Editing a nanobody against a DUF3024 protein

A tryptophan, the largest of the amino acids, sits between a phenylalanine and a final glycine at the tail of the DUF3024 domain-containing protein from Quatrionicoccus australiensis. That protein is our target, and the binder is a nanobody. Every structure and binding outcome described here comes from computational prediction rather than measurement.

Target sequence: MTLPVLIRHLAQTKIEAYCNQRLPAHLPEQVRIDIEIDGDAVTLVESRPHFQHPERWSRLPVARFCFNPASNTWTLFRPHFGPHETWLPYPAKPERDLEKLISLLDTDQTGAFWG

Starting nanobody: QVQLVESGGGLVQAGDSLRLSCAASGRTSSIKALAWFRQAPGKEREFVAAIRLRRDAPYYADSVRGRFTISKDNAKNTVNLRMNSLKSEDTAIYYCAAMTESLLFLVFSPEGINYWGQGTQVTVSS

A model of the two together, with the target as the first chain:
Amino acid sequence: MTLPVLIRHLAQTKIEAYCNQRLPAHLPEQVRIDIEIDGDAVTLVESRPHFQHPERWSRLPVARFCFNPASNTWTLFRPHFGPHETWLPYPAKPERDLEKLISLLDTDQTGAFWG
Amino acid sequence: QVQLVESGGGLVQAGDSLRLSCAASGRTSSIKALAWFRQAPGKEREFVAAIRLRRDAPYYADSVRGRFTISKDNAKNTVNLRMNSLKSEDTAIYYCAAMTESLLFLVFSPEGINYWGQGTQVTVSS
């Protein structure tokens, strides 16, 4: 399942704008935020050098937005840390306006995303 | 509303190890990250290490990466800094610091810190 080209471009633009405005302009070299798009999902990932092997990058999931083309809505997911990368629904209704979900990510009331 | 108490400082020889502890009390549920900063004589307070408590995500200054390890003990509301292979340039007052804001990246500078401990002296003799 792949995002329609227009929806993909819009999502990348909005999420990149959020990251540029919210996060410090000069992240330390040991931390970066990447946007991964796979199928109908857009995933924010924090990357940093592995503690013992700094030539390798460790990947830390932050948030995932999944698009449902049938309803033309986005759903926000939070990471669940375990032996495998797992995503659980964040308690919010699906939204047509991605920026409403970005606002929930930014507020991060529970600490699930940036905490 | 949050109190931070450091312990474990002292005088050691170059190459030795030392463990610092920071106990948090009061309104600890508001804490998003705990960090260690240090201040050497005549220098500004600088970031050493931090850990995001909910995500268990440690961060280190380049000068200590591979030598220092930050860890948390959720049962005791403490964070520890194990310092191995100490050098004379590690001599400083070490401060425990707490951040209650959502974004951890502000922990890299003193401006992002909401609460400070009193500090504990670490002296590394050559």

Residues are numbered sequentially along each chain, without an antibody numbering scheme. Each round edits the parent sequence, meaning the best design so far, and is judged against it.

Round 1 makes the edit A57P in the nanobody's CDR2 loop, and predicted binding is reduced. Proline restricts the backbone and removes a hydrogen bond donor, but neither the starting design nor the variant can be placed reliably on the target, so contacts cannot explain the result. The edit is dropped.

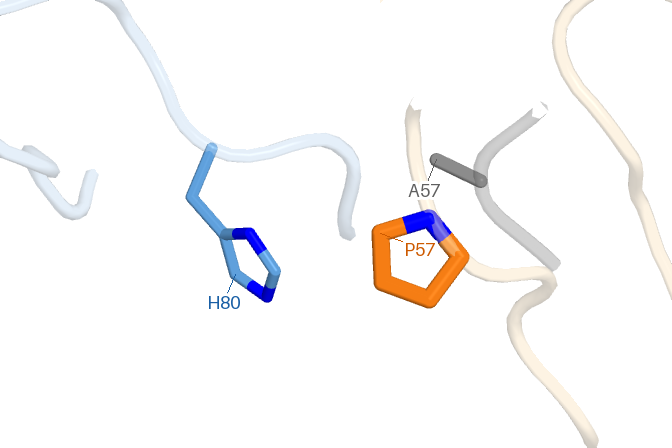
A57P near target H80, with the old side chain in gray, the new one in orange and the target in blue. Only one of the repeated predictions is pictured each time, with dashes for its possible hydrogen bonds; the description keeps to bonds found in a majority of the models.

Round 2 tries L103I/F108Y in CDR3, giving a poorer predicted binder. One edit moves a side-chain branch closer to the backbone, and the other adds a hydroxyl to a ring. There is still no dependable complex to interpret, and the starting design remains the parent sequence.

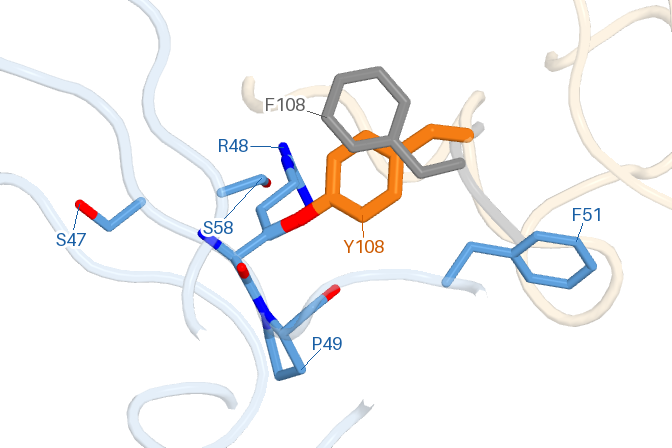
F108Y with target R48, P49 and F51.

In round 3, P58T/I113V is predicted to bind far better, and a defined interface appears. In CDR2, T58 only grazes target R48, while V113 in CDR3 has no consistent partner on the target. Such sparse contacts do not explain so large a gain. Removing proline may let CDR2 adopt a more suitable shape, but the edits come together and neither can take sole credit. Both enter the parent sequence.

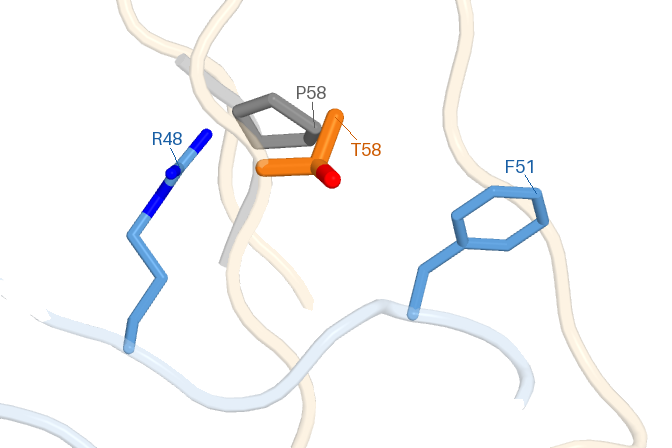
P58T with target R48 and F51.

Round 4 introduces Y59K/F108W, and predicted binding is greatly reduced. In the parent sequence, Y59 of CDR2 lies against target V31, E46 and R48 and hydrogen bonds to E46, while binder F108 rests on target P28, Q30 and V31. The variant has no reliable placement. Lysine could in principle pair with E46, but it lacks tyrosine's flat packing surface, and tryptophan adds bulk. Either edit could be responsible, and both are discarded.

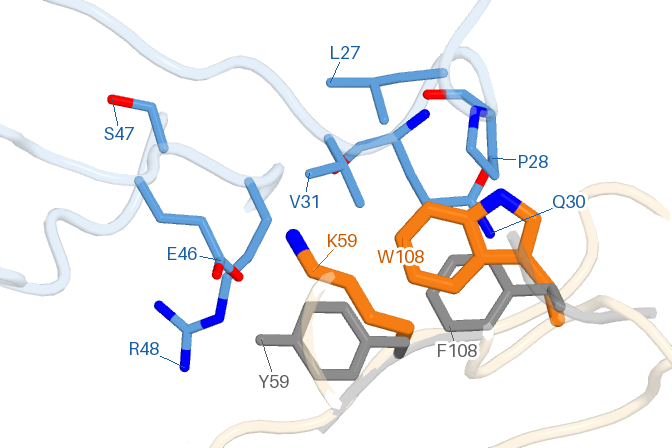
Y59K/F108W with target P28, Q30, V31, E46 and R48.

Round 5 tests V107L in CDR3, which is predicted to bind worse. Valine sits against P24 in a target loop, whereas the longer leucine finds no lasting contact. Elsewhere, binder L104 gains target I33 and W114, but binder A57 loses target L60 and binder Y59 loses target R48. The compact valine seems to fit this spot better, and it stays.

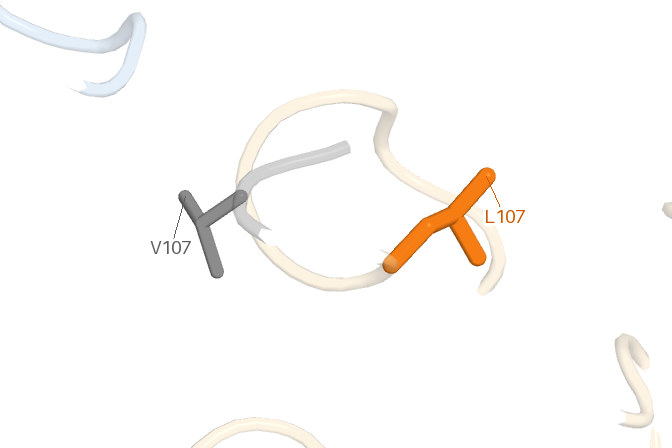
V107L, with no target residue close enough to draw.

Round 6 makes R55K in CDR2, and the result is a far poorer predicted binder. The arginine lies against target L60, F81 and G115 and hydrogen bonds to the backbone of target P61 and F113. With lysine, the complex is no longer well defined. Both residues are positive, so charge alone is evidently insufficient. The site probably depends on arginine's flat guanidinium group, which can donate hydrogen bonds across a wider span. R55 is retained.

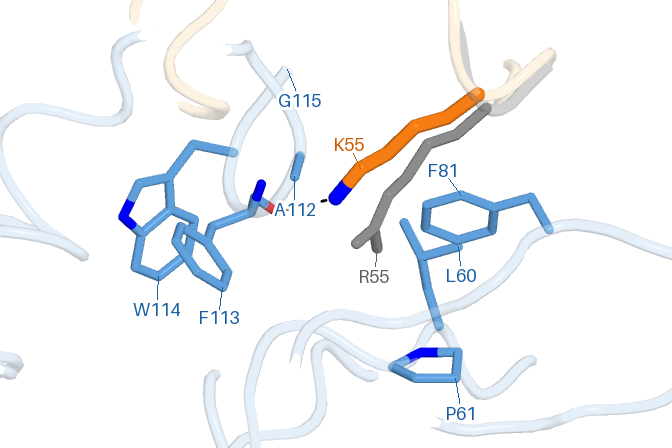
R55K with target L60, P61, F81, F113 and G115.

With R54I in round 7, predicted binding is improved. This CDR2 arginine touches target F81 and G111 and hydrogen bonds to the backbone of target T110, but it also sits near the positive charge of target R78. Isoleucine gives up the hydrogen bond, keeps the packing and adds target G115. In CDR3, L104 gains target W114, and F105 gains target R22 and L23, although some other contacts go. Relief of charge repulsion on a largely nonpolar patch is a plausible reason. R54I joins the parent sequence.

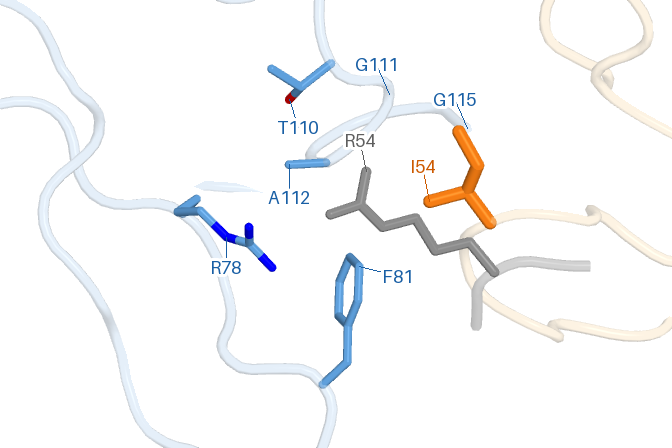
R54I with target R78, F81, T110, G111 and G115.

Round 8 applies V107L to the new parent sequence, and it is again predicted to bind worse. Leucine loses target P24 as before. Binder S102 and L104 also part from target W114, and binder R52 loses its hydrogen bond to the backbone of target G115. New contacts, including binder L103 on target W114, apparently do not compensate, so valine remains.

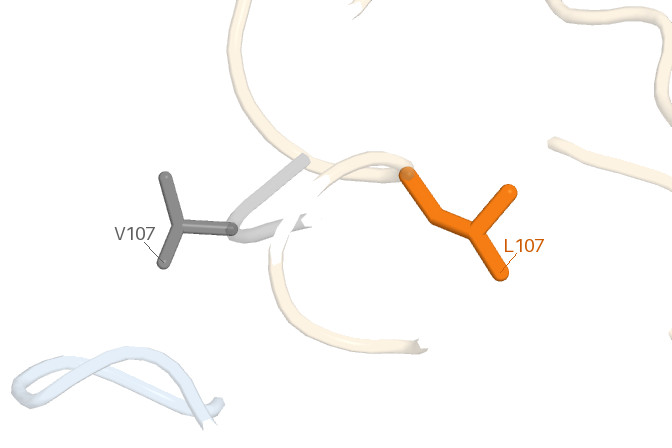
V107L in the I54 background, with no target residue within drawing range.

Round 9 combines L106G/V107L, and predicted binding is reduced. Binder L106 brushes target P24 and V107 rests on it, but neither replacement holds a consistent contact with the target. Framework residue R65 does gain target F51. Since V107L is unfavorable alone, this round says little about the glycine. The pair is not kept.

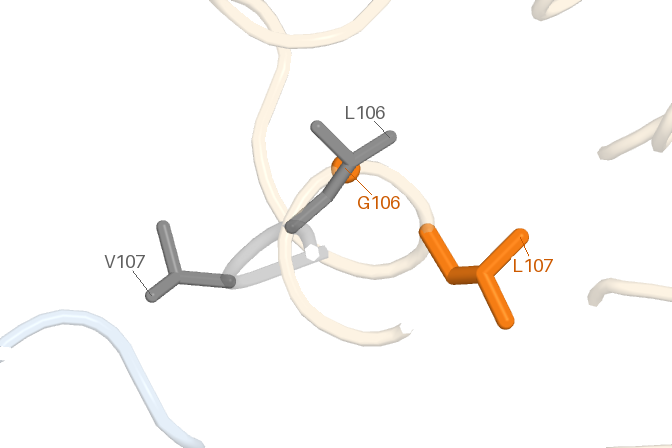
L106G/V107L, with no target residue near enough to show.

Round 10 tries L103V/V107L, which is a poorer predicted binder. Binder position 103 has no stable target contact as either residue, while position 107 again lets go of target P24. As in round 8, binder R52 loses its bond to target G115 and binder S102 leaves target W114, suggesting that V107L could account for the decline. The parent sequence stands.

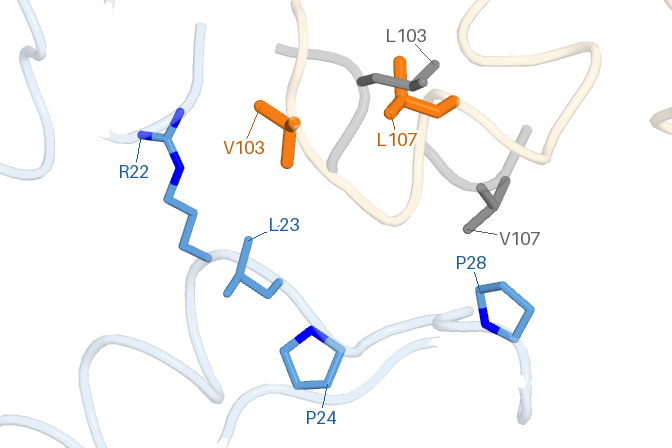
L103V/V107L with target R22, L23, P24 and P28.

In round 11, R52M/R55S is predicted to bind far worse. R52, in CDR2, forms a salt bridge with target E46 and hydrogen bonds to the backbone of target W114 and G115. Binder R55 now bonds to the backbone of target P61 and A112. Methionine cannot make a salt bridge, serine has little reach, and the variant finds no convincing position on the target. Both arginines stay.

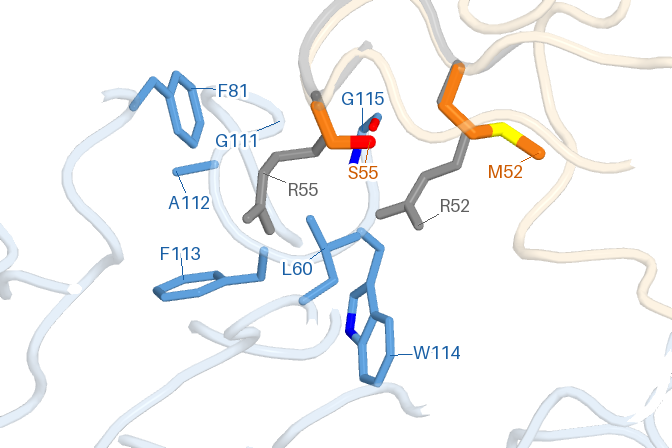
R52M/R55S with target L60, F81, F113, W114 and G115.

Round 12 brings R52Y/E101K, and predicted binding falls sharply. The variant cannot be placed with confidence. E101, in CDR3, has no regular target contact in the parent sequence, so losing the salt bridge from binder R52 to target E46 is the more obvious explanation. However, reversing a charge could also disturb the CDR3 loop. Neither edit is carried forward.

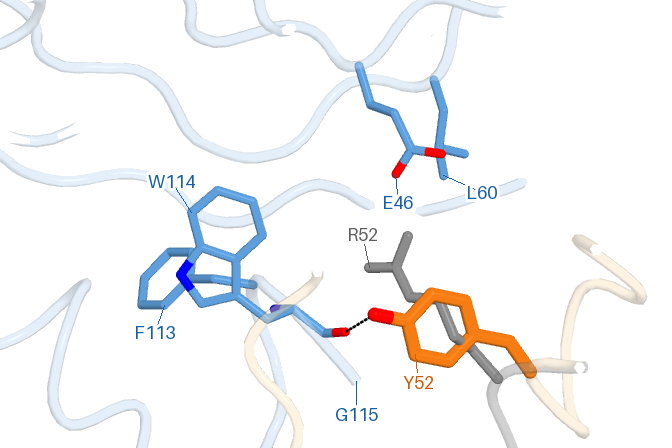
R52Y with target E46, W114 and G115.

Round 13 tests I54Y, and predicted binding is reduced. Tyrosine keeps target G111 and G115 and adds A112, but loses F81. Meanwhile, binder L103 replaces L104 against target W114. Tyrosine is uncharged too, so avoiding repulsion seems to be only part of what this position needs. Isoleucine's smaller, branched shape probably fits better beside target F81, and it is retained.

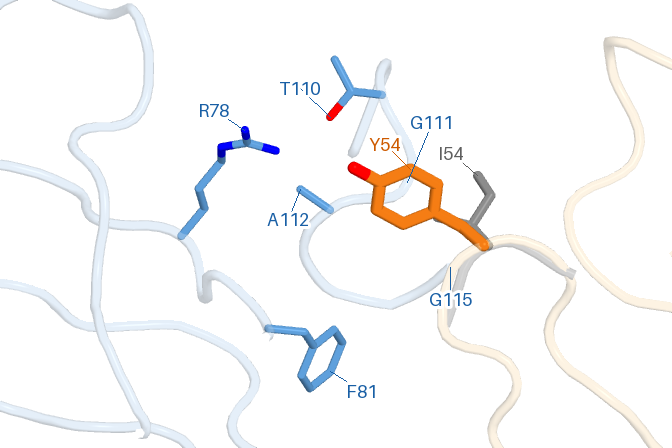
I54Y with target F81, G111, A112 and G115.

Round 14 makes R52G/F108W, a much poorer predicted binder. Glycine loses the salt bridge and hydrogen bonds of binder R52, leaving only a faint contact with target G115. At binder position 108, the ring moves from target P28 and E29 to L27. Binder R55 takes over the salt bridge to target E46 but gives up its bonds to target P61 and A112, which suggests that one arginine cannot do both jobs. The tryptophan's share is unresolved, and both edits are dropped.

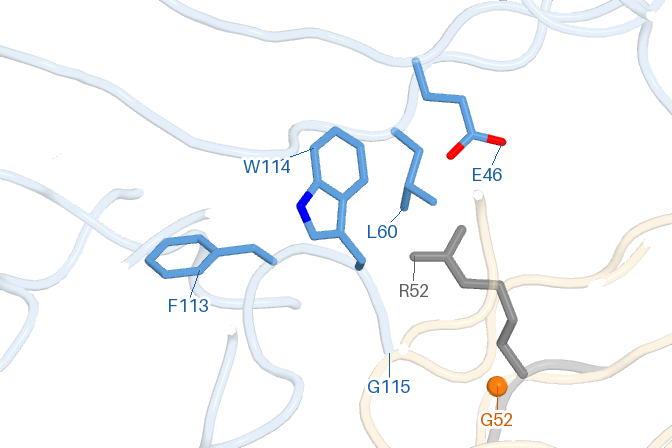
R52G with target E46, L60, W114 and G115.

With R55N/L104K in round 15, predicted binding is greatly reduced. No trustworthy complex emerges. Asparagine can hydrogen bond, but is probably too short to reproduce arginine's reach across target L60, P79, F81 and G115. Lysine, for its part, puts a charge where binder L104 meets target W114. Either change could be costly, and the parent sequence is unchanged.

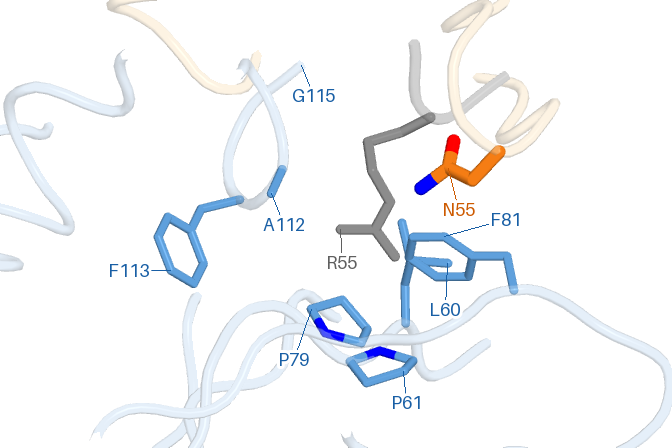
R55N with target L60, P61, P79, F81 and G115.

Round 16 introduces A57L/F105Q, which is predicted to bind far worse. At binder position 57, leucine turns a light touch on target L60 into real packing. At 105, glutamine keeps target R22 and L23 but trades W114 for P24. Binder R55 also loses target L60, and both R52 and R55 lose hydrogen bonding to the target's tail. A polar amide may be a poor substitute for the ring, or leucine may crowd R55. Neither edit is kept.

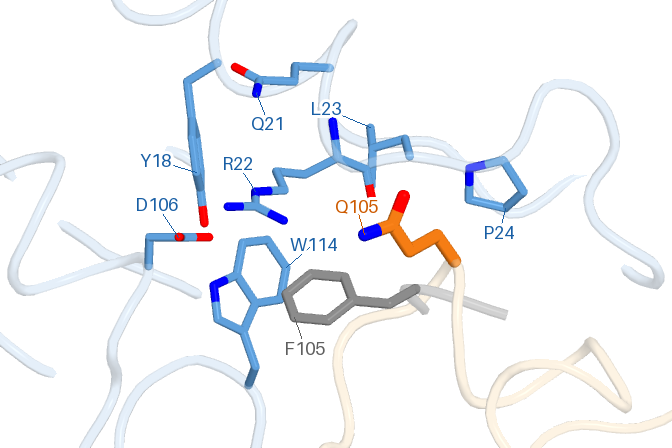
F105Q with target Y18, R22, L23, P24 and W114.

Round 17 tries R52L/R55Y and yields a far poorer predicted binder. The variant has no well-defined position on the target. Both replacements offer packing surface, but neither has a charge for target E46 or arginine's ability to bridge backbone carbonyls. Bulk alone appears inadequate here, and the arginines remain.

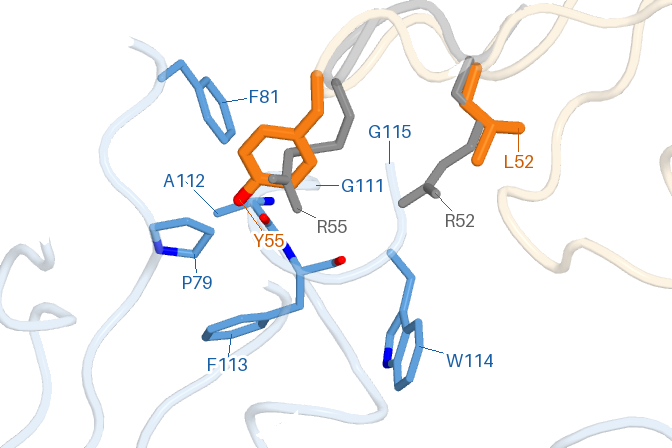
R52L/R55Y with target P79, F81, F113, W114 and G115.

Round 18 pairs L103V/L106G, and predicted binding is improved. V103 lightly touches target W114, where leucine had no consistent contact. G106 exchanges leucine's glancing contact with target P24 for a backbone hydrogen bond to target E46. Binder I54 gains a backbone bond to target G115, and binder A57 and R65 gain target L60 and F51 respectively, though R52 and R55 give up some hydrogen bonding. Glycine's flexibility may let CDR3 approach E46, but neither edit is tested alone. Each appeared earlier beside V107L, a reminder that an unfavorable pair does not rule out both of its members. Both edits are kept.

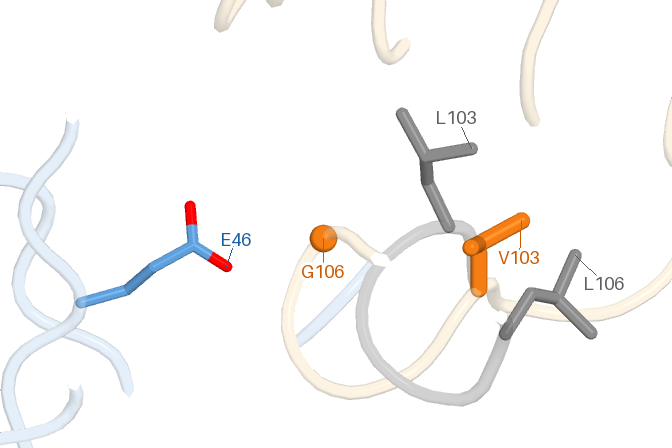
L103V/L106G with target E46.

The best design is the one from round 18. It carries R54I/P58T/L103V/L106G/I113V and is predicted to bind far better than the start, with a confidently modelled interface.

Final nanobody: QVQLVESGGGLVQAGDSLRLSCAASGRTSSIKALAWFRQAPGKEREFVAAIRLIRDATYYADSVRGRFTISKDNAKNTVNLRMNSLKSEDTAIYYCAAMTESVLFGVFSPEGVNYWGQGTQVTVSS

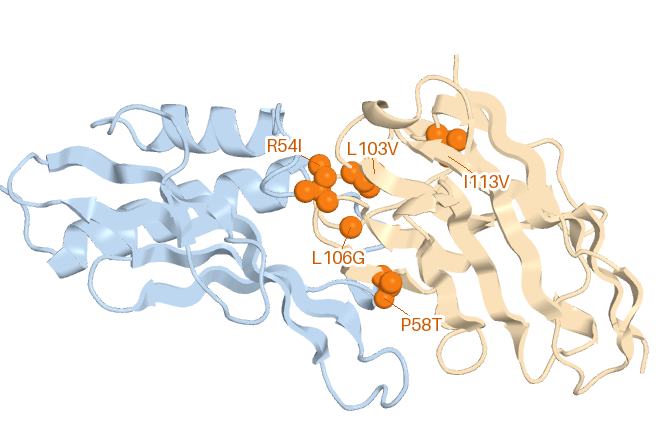
The final complex, with the target in pale blue, the binder in pale orange and side chains that differ from the start as orange spheres.

The predictions favor a binder whose CDR2 grips the target's tail and E46. That calls for arginine at 52, to pair with target E46 and bond to the backbone of W114, and arginine at 55, to reach the backbone of target P61 and F113. Between them, position 54 does best with a branched, nonpolar isoleucine against target F81. Binder Y59 adds ring packing and a hydrogen bond to target E46, while framework residues Y60, R65 and G66 gather around target F51. Binder T58 and V113 are favored as a pair, possibly for their effect on loop shape.

In CDR3, the predictions favor nonpolar packing around target W114 and P24. Binder F105 sets its ring among target Y18, C19, R22, L23, I33 and W114, binder L104 also rests on W114, and a compact V107 meets target P24. Small residues supply the polar links, from binder S102 to target D108 and from the backbone of G106, favored together with V103, to target E46. The predictions argue against replacing the arginine at 52 or 55, even with lysine at 55, against arginine or tyrosine at 54, and against leucine at 107. Lysine at 59 or 104, glutamine at 105 and larger side chains at 108 also look best avoided, though that evidence comes only from paired edits.